Designing an antibody against a SUI1 domain-containing protein

This site on a SUI1 domain-containing protein poses a mixed chemical problem. Loops rich in aspartate lie beside helices bearing both hydrophobic and charged side chains. A binder must fit this uneven surface while compensating any polar groups it pulls away from water.

The target sequence is: MSAIQNLHSFDPFADASKGDELLPGGAEDYIHIRIQQRNGRKTLTTVQGIADDYDKKKLVKAFKKKFACNGTVIEHPEYGEVIQLQGDQRKNICQFLIEIGLAKDDQLKVHGF

The starting binder, an antibody Fv, is: VH: QVQLQESGPGLVKPSETLSLTCTVSGFLIDIISWHWVRQAPGKGLEWLGVIDYGETTYYNTPFTSRLTISVDTSKNQFSLKLSSVTAADTAVYYCARRQYRAFDHWGQGTLVTVSS VL: EIVLTQSPDFQSVTPKEKVTITCRASQSVSNYLHWYQQKPDQSPKLLIKHASQSVSGIPSRFSGSGSGTDFTLTINSLEAEDAATYYCQQSLSESTTFGQGTKLEIK

Co-folded model of the target and the binder:
């Protein structure tokens, strides 16, 4: 049933597991980093849960420069502003967020296969 | 690791300008808000103001005519200037980062005494 | 301006006891109410954020509750090192205010 497992391949949150159902603004301030495939098999990375105190447009500019990738801020009906980067940037994002002190290691939830 | 360090003169004469700098290490200064908070000896915490994203400032009402907060992105520093000081401005001055609407990192504080 | 009033101003407490500190806001702050501990000659330290959310590195004996206008910080089994001054803080908007503080001393 692989097609069912990828029902929302264009929705960056379609593959979220039940064990990771943490609502934005819930009990923990986790940053969720997900990978998603699109048509044509290009990979996207999404970053959800960065505090509303941040200017996410400026943060995306820093990601794009540091990782040499495209990126944008998207608005999700449930999760609000979400950062979207081209490629599999999971490792790069985690390293950078820890390096600049935006997040601690125990705040990062990395999702994917 | 994010670290905040206040620096500046510990003694300021009345009617002059108090000037402090907070040096931020381990973090980008223009992507979040940075705050100044002070505490007079034996008293509680008093929020002074904020600079958001290196651009927009908001000041606590009593300080709007005397307070300037600014940022120097090239040095990764933000600064406080408080003009026309009196003895009532004697306090420990803290710089702080706000994340998730709470102050999660504070400098160690610097005592500024206003005295002739 | 949103005024935060803490109770009590001062409390002398015995180790192992349960301690409760309250913070009342002059208007609703939703859950944007945070608690700090400050020991003598030290910077404030964030204990609880968003009324009840734990903070990494803070002992589990500290907990928070409430929403809107009435908030409580609880220390379930007081330790000697918990002697300090405690502040609530609201962050509903860009402007923020602190409560007047609650000083805890060990008997």
């Amino acid at each position: 049933m692989s097609a069912i497992q990828n029902l929302h391949s264009f929705d960056p949150f379609a593959d979220a597991s039940k064990g990771d159902e943490l609502l934005p603004g819930g009990a923990e301030d986790y940053i969720h980093i997900r990978i998603q495939q699109r048509n044509g098999r290009k990979t996207l990375t999404t970053v959800q849960g960065i505090a509303d105190d941040y200017d996410k447009k400026k943060l995306v500019k820093a990601f794009k420069k540091k990782f040499a990738c495209n990126g944008t801020v998207i608005e999700h009906p449930e999760y609000g502003e979400v950062i979207q980067l081209q490629g599999d940037q999971r490792k790069n994002i985690c390293q950078f967020l820890i390096e600049i002190g935006l997040a601690k290691d125990d705040q990062l939830k990395v999702h994917g296969f | 690791q994010v670290q905040l360090q206040e620096s500046g003169p510990g003694l300021v004469k009345p009617s002059e300008t108090l000037s402090l700098t907070c040096t931020v290490s381990g973090f980008l200064i223009d992507i979040i808000s940075w705050h100044w908070v002070r505490q007079a000896p034996g008293k509680g915490l008093e929020w002074l103001g904020v600079i958001d994203y290196g651009e927009t400032t908001y000041y606590n009402t009593p300080f709007t005519s005397r307070l300037t907060i600014s940022v120097d992105t090239s040095k990764n520093q933000f600064s406080l200037k408080l003009s026309s000081v009196t003895a009532a401005d004697t306090a420990v001055y803290y710089c702080a980062r706000r994340q998730y609407r709470a102050f999660d990192h504070w400098g160690q504080g610097t005592l500024v005494t206003v005295s002739s | 301006e949103i005024v935060l009033t803490q109770s009590p101003d001062f409390q002398s407490v015995t180790p192992k006891e349960k301690v409760t500190i309250t913070c009342r806001a002059s208007q609703s702050v939703s859950n944007y109410l945070h608690w700090y501990q400050q020991k003598p000659d030290q910077s404030p330290k964030l204990l609880i954020k968003h009324a009840s959310q734990s903070v990494s590195g803070i002992p589990s004996r500290f907990s928070g509750s409430g929403s809107g206008t009435d908030f409580t910080l609880t220390i379930n089994s007081l330790e000697a090192e918990d002697a300090a001054t405690y502040y609530c803080q609201q962050s509903l908007s860009e402007s923020t205010t602190f409560g007047q503080g609650t000083k805890l001393e060990i008997k």

Every structure and outcome here is computed, and none is confirmed by experiment. Residues are numbered sequentially along each chain, not by an antibody scheme. Each mutant is made from the running best and compared with it, beginning with the starting design, which has no reliable placement on the target.

1. Q: If the running best acquires heavy-chain Q99G, which way is binding predicted to move? A: Probably nowhere; it stays about flat. The edit removes a polar side chain from CDR-H3, the third heavy-chain binding loop. Neither version docks convincingly, so there are no contacts to interpret. The starting design stays.

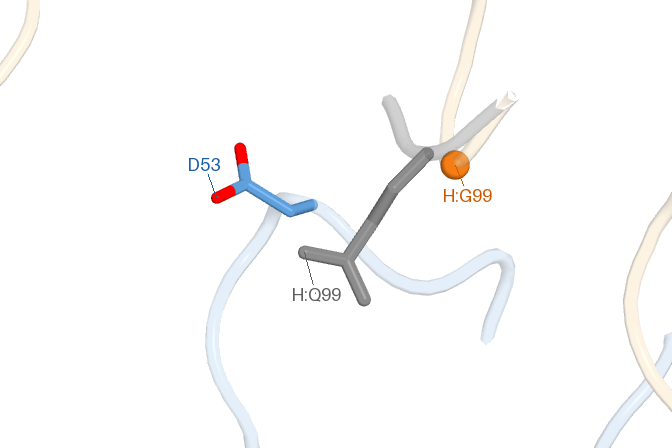
Heavy-chain Q99G is shown near target D53, with the old binder laid onto the new pose, the old side chain gray, the new residue orange and the target blue. Here and below, any dashes link polar atoms that lie close in one sampled model; a bond that most other predictions lack is treated as absent in the text.

2. Q: Any predicted binding penalty from heavy-chain Y100R? A: None, and no bonus either. The mutant does take up a defined position, with its CDR-H3 arginine against target D29 and A51. The side chain hydrogen-bonds to the backbone of target G49, and its own backbone bonds to target D53. These contacts bring no clear advantage, and the edit is dropped.

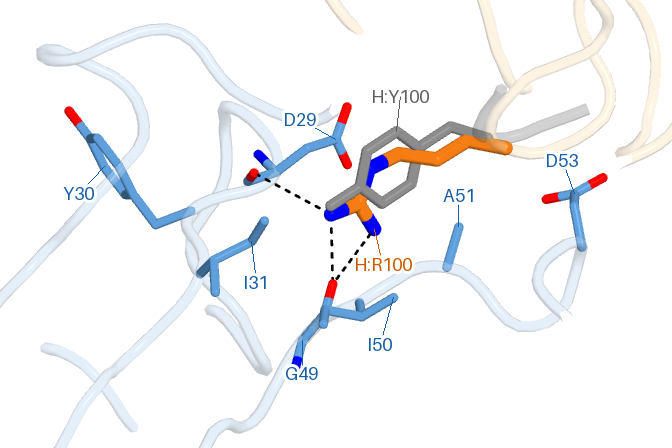
Heavy-chain Y100R is shown with target D29, G49, A51 and D53.

3. Q: What is the net effect on binding of heavy-chain R98E? A: A predicted net loss. Neither version has a trustworthy pose, so contacts cannot explain it. One possibility is that turning a positive CDR-H3 charge negative repels the target's aspartates. The arginine stays.

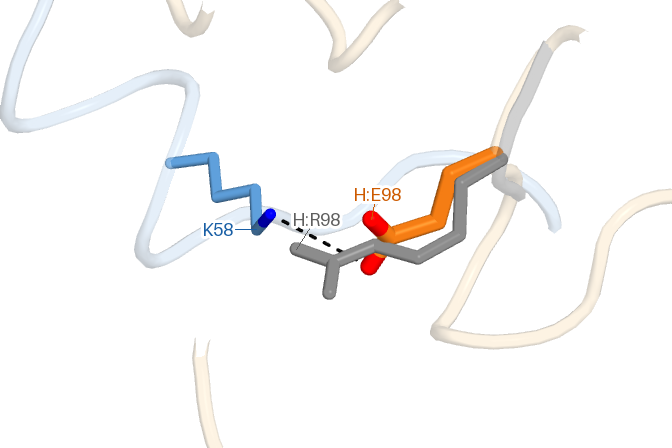
Heavy-chain R98E is shown near target K58, with the old binder laid onto the new pose.

4. Q: Does light-chain V55M sacrifice binding strength? A: No, predicted strength improves. The complex now has an interpretable pose, yet the methionine, in CDR-L2, makes no lasting contact with the target. Its effect may be indirect, perhaps through the arrangement of neighbouring loops. This mutant becomes the running best.

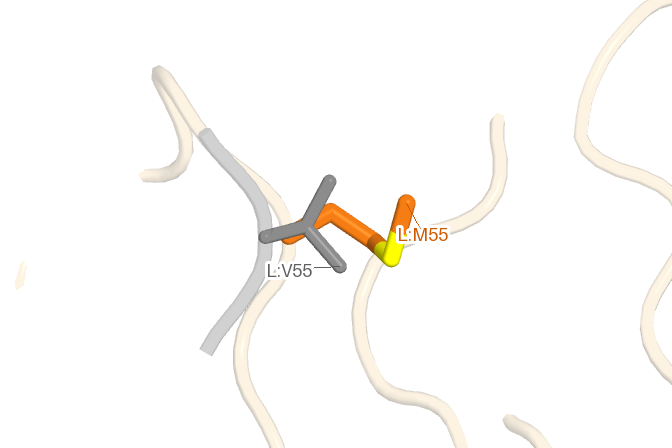
Light-chain V55M is shown with no target residue close enough to draw.

5. Q: Is heavy-chain I31L + heavy-chain Q99H + light-chain Q53M likely to make the binder stickier? A: No, predicted binding is about unchanged. In CDR-H1, isoleucine rests on target Y54 and K58 and pairs its backbone with that of target D55, whereas leucine leans on target L59. Histidine keeps the glutamine's hydrogen bond and packing with target Y54. In CDR-L2, methionine extends a glancing contact with target D29 across target A27, E28 and D29. Heavy-chain Y100 also gains a hydrogen bond to the backbone of target G49. Gains and losses may cancel, and none of the edits is kept.

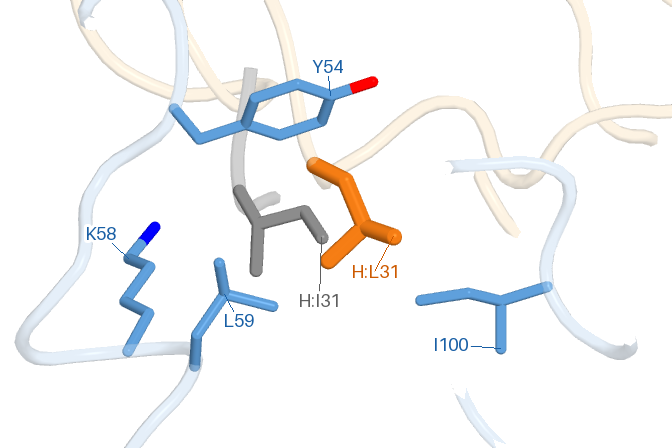
Heavy-chain I31L is shown with target Y54, K58, L59 and I100.

6. Q: Suppose the running best acquires heavy-chain Y100H: where does binding go? A: Probably nowhere; the prediction stays level. Like tyrosine, histidine lies against target D29 and A51 while its backbone bonds to target D53, suggesting that a smaller ring can do the same job. Heavy-chain R97 loses its hydrogen bond to the backbone of target G101 without evident cost. Tyrosine is retained.

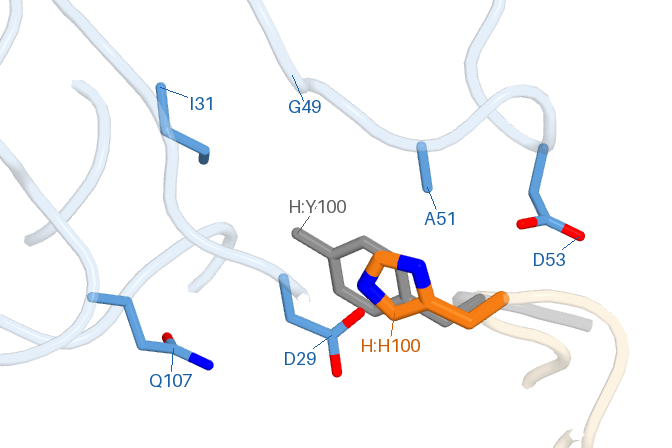
Heavy-chain Y100H is shown with target D29, A51 and D53.

7. Q: Any binding penalty from heavy-chain F27M + I31K + Y53H? A: Yes, a predicted penalty. In the running best, the CDR-H1 phenylalanine covers target Y54, I100, G101 and L102, and the isoleucine meets target Y54 and K58. The CDR-H2 tyrosine lies along target Y54 and D55, with hydrogen bonds to target D53 and K58. The mutant no longer docks reliably and is discarded. Lysine may suit a partly hydrophobic spot poorly, but no single edit can be blamed.

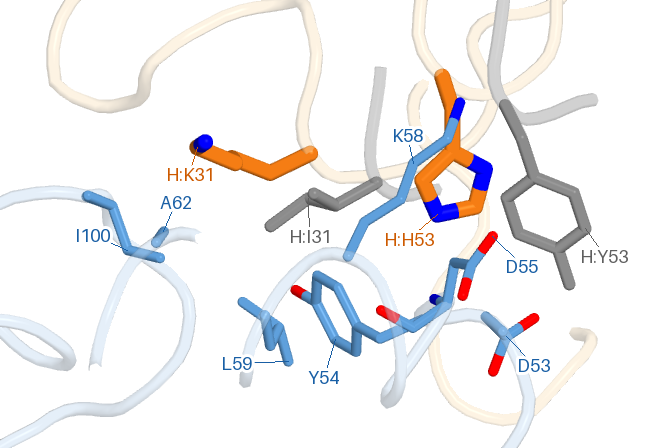
Heavy-chain Y53H and I31K are shown with target D53, Y54, D55, K58 and L59.

8. Q: What is the net effect of heavy-chain Y53F + heavy-chain Q99K + light-chain Q53E? A: A large loss in predicted binding. Phenylalanine lacks the hydroxyl that lets tyrosine bond to the backbone of target D53. Lysine replaces a glutamine bonded to target Y54, and glutamate brings a negative charge near target D29. Any of these could contribute, and the mutant has no dependable pose to distinguish them. All are dropped.

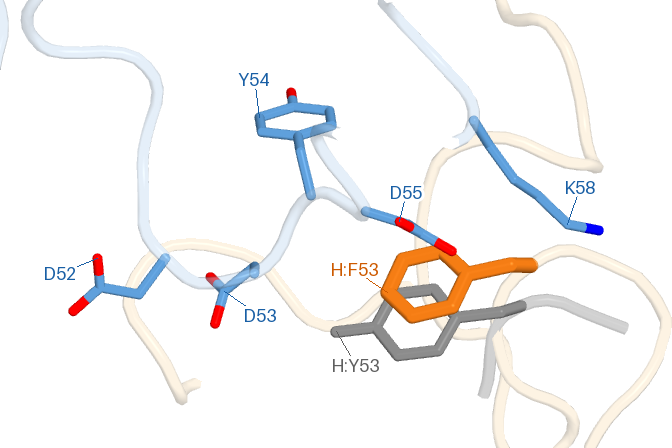
Heavy-chain Y53F is shown with target D53, Y54, D55 and K58.

9. Q: Does heavy-chain Y100K sacrifice binding strength? A: Yes, predicted strength falls. Tyrosine's contacts with target D29, A51 and D53 give way to an uncertain placement. Charge alone is a weak explanation, since arginine is tolerated here, albeit in the starting design. Tyrosine, histidine and arginine all offer a flat group, which may fit this surface better than lysine's flexible chain. Tyrosine stays.

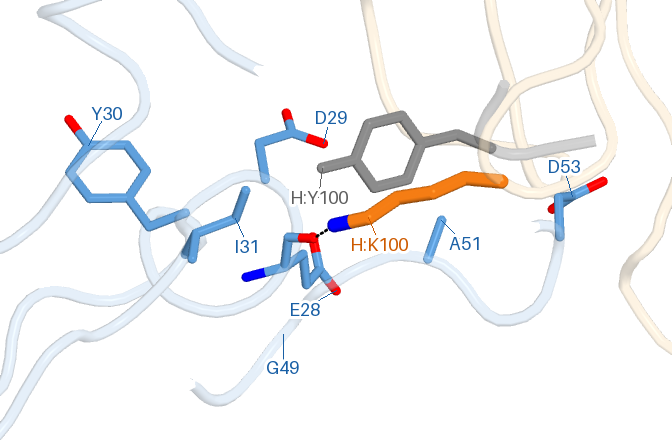
Heavy-chain Y100K is shown with target E28, D29, A51 and D53.

10. Q: Is light-chain E94S likely to make the binder stickier? A: No, binding is expected to stay much the same. Neither glutamate nor serine at this CDR-L3 position engages the target consistently, which may be why removing the charge matters little. The edit is not carried forward.

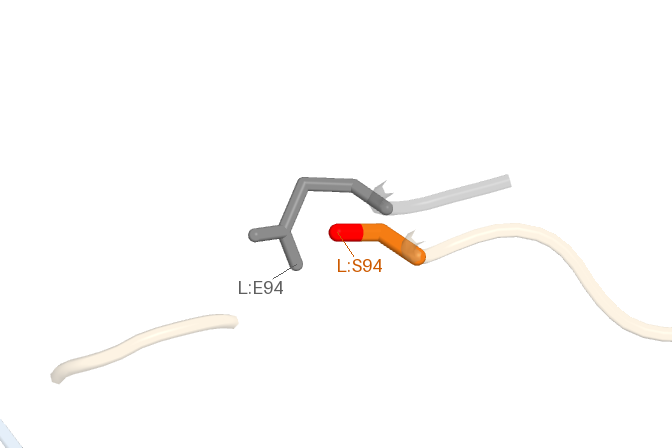
Light-chain E94S is shown with no target residue near enough to draw.

11. Q: If the running best acquires heavy-chain F27S, which way is binding predicted to move? A: Upward, most likely. Phenylalanine spreads over target Y54, I100, G101 and L102, while serine only grazes target I100. However, neighbouring heavy-chain G26 gains a backbone-to-backbone hydrogen bond with target G101. Removing the bulky ring plausibly lets the CDR-H1 main chain settle against the target. The edit joins light-chain V55M in the running best.

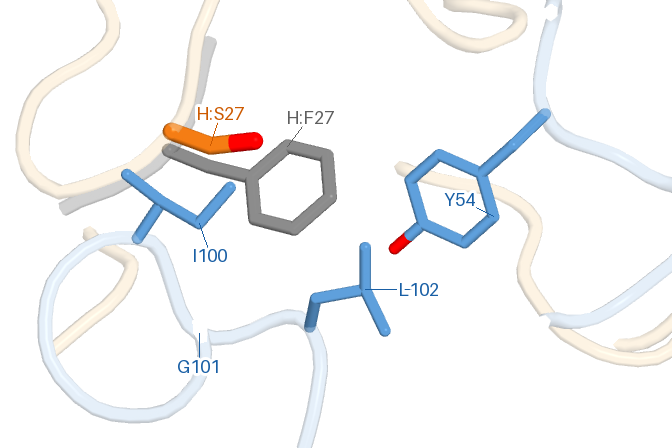
Heavy-chain F27S is shown with target Y54, I100, G101 and L102.

12. Q: Any predicted binding penalty from heavy-chain I31W? A: None, but no bonus. Isoleucine touches target Y54, K58 and L59 and bonds through its backbone to target D55. Tryptophan gives up target Y54 and D55 but reaches further, to target A62, F96 and I100 on the helices. Heavy-chain L28 and Y53 gain hydrogen bonds to the backbones of target I100 and D55 respectively, and heavy-chain R101 presses against target D52. Meanwhile, heavy-chain V2 and G26 release target G101, and heavy-chain Y53 stops packing against target D53. It looks like an even trade, and the edit is not kept.

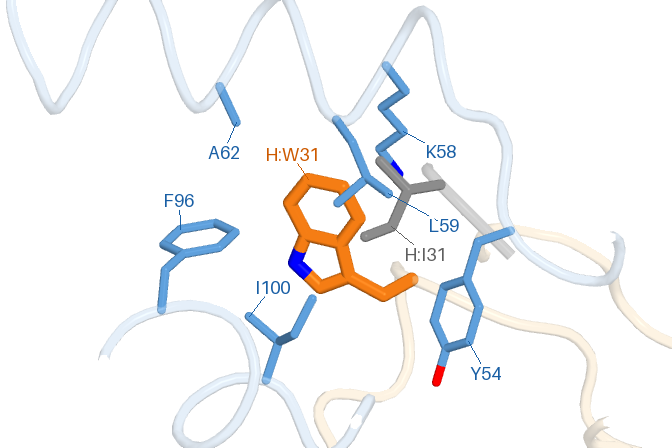
Heavy-chain I31W is shown with target K58, L59, A62, F96 and I100.

13. Q: What is the net effect on binding of heavy-chain R101Q? A: A large predicted loss. This CDR-H3 arginine forms a salt bridge with target D52 and a backbone hydrogen bond to target D53. Neutral glutamine cannot supply the charge pair, and the mutant finds no convincing pose. Since the edit comes alone, it suggests that the salt bridge anchors the interface. Arginine stays.

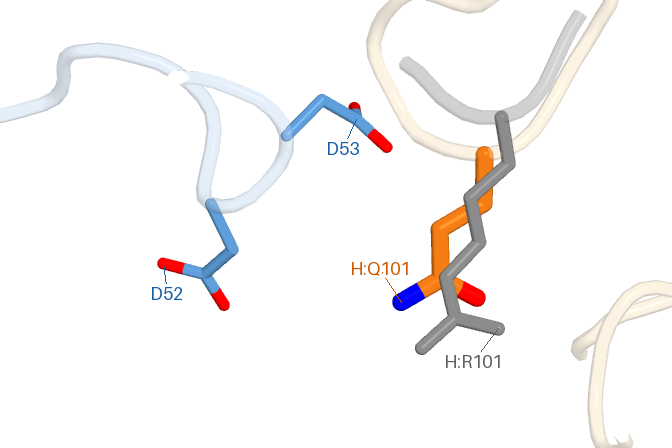
Heavy-chain R101Q is shown with target D52 and D53.

14. Q: Does heavy-chain G26S + S27N + Y100M sacrifice binding strength? A: Yes, predicted strength drops sharply. Beforehand, the glycine bonds to the backbone of target G101, the serine brushes target I100, and the tyrosine rests on target D29 and A51. Afterward, the binder cannot be placed reliably. Restricting the CDR-H1 backbone or losing the flat CDR-H3 ring could each matter, but their effects cannot be separated. The running best is unchanged.

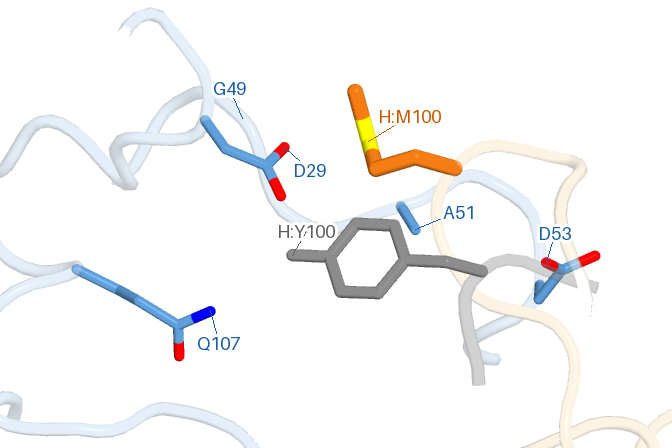
Heavy-chain Y100M is shown with target D29, G49, A51 and D53.

15. Q: Is heavy-chain I31W + G54D + Y58E likely to make the binder stickier? A: Yes, it is predicted to be far stickier. Tryptophan keeps isoleucine's packing with target Y54, K58 and L59 and adds target A62, F96 and I100, though the backbone bond to target D55 goes. Heavy-chain L28, D30 and Y53 gain hydrogen bonds to target I100, K58 and D55 respectively. Heavy-chain V2 and G26 leave target G101, and heavy-chain Y53 loses its bond to target D53. Neither edited CDR-H2 position holds a steady contact before or after. Yet tryptophan alone is neutral on this same running best, so one or both acidic edits appear to matter, in a way direct contacts do not explain. All three edits are kept.

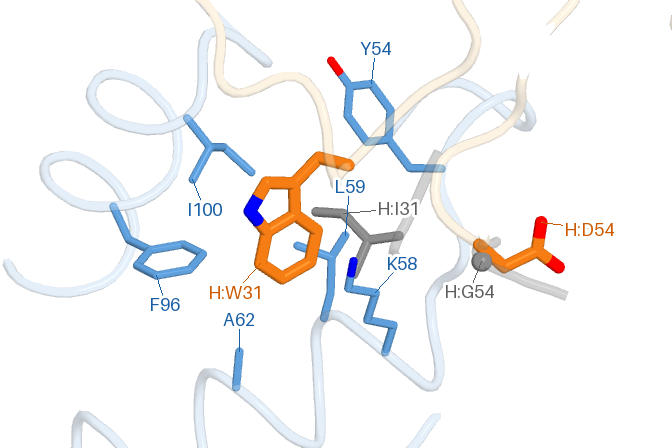
Heavy-chain I31W and G54D are shown with target Y54, K58, L59, A62, F96 and I100.

The overall best design carries light-chain V55M and heavy-chain F27S + I31W + G54D + Y58E. It is predicted to bind far better than the start, with moderate confidence in the modelled interface.

Its sequence is: VH: QVQLQESGPGLVKPSETLSLTCTVSGSLIDWISWHWVRQAPGKGLEWLGVIDYDETTEYNTPFTSRLTISVDTSKNQFSLKLSSVTAADTAVYYCARRQYRAFDHWGQGTLVTVSS VL: EIVLTQSPDFQSVTPKEKVTITCRASQSVSNYLHWYQQKPDQSPKLLIKHASQSMSGIPSRFSGSGSGTDFTLTINSLEAEDAATYYCQQSLSESTTFGQGTKLEIK

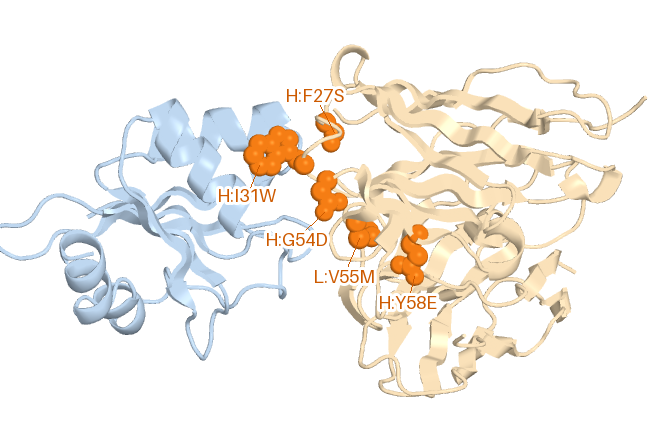
The whole final complex is shown with the target pale blue, the binder pale orange and the side chains that differ from the start as orange spheres.

What does this target want from a binder? The predictions favor positive charge in CDR-H3 facing the acidic loop, with heavy-chain R98 paired to target D53 and heavy-chain R101 to target D52. Between them, heavy-chain Q99 supplies hydrogen bonds to target Y54 and the backbone of target L102, and heavy-chain position 100 suits a flat group, such as tyrosine or histidine, against target D29 and A51. Heavy-chain R97 reaches the backbone of target G101. Light-chain K49 adds a salt bridge to target D29, and light-chain Q53 bonds to the backbone of target G26.

Toward the helices, the predictions favor a small residue at heavy-chain position 27, backbone hydrogen bonds from heavy-chain L28 and D30, and tryptophan at heavy-chain position 31 when accompanied by heavy-chain D54 and E58. Heavy-chain I32 and Y53 add packing along the acidic loop, with the tyrosine also bonding to target D55. Light-chain M55 is favored despite making no steady contact.

The predictions argue against reversing the charge of heavy-chain R98, neutralizing heavy-chain R101 or placing lysine at heavy-chain position 100. Lysine at heavy-chain position 31 or 99 and replacements for heavy-chain G26 or Y53 also deserve caution, though that evidence comes only from combined edits.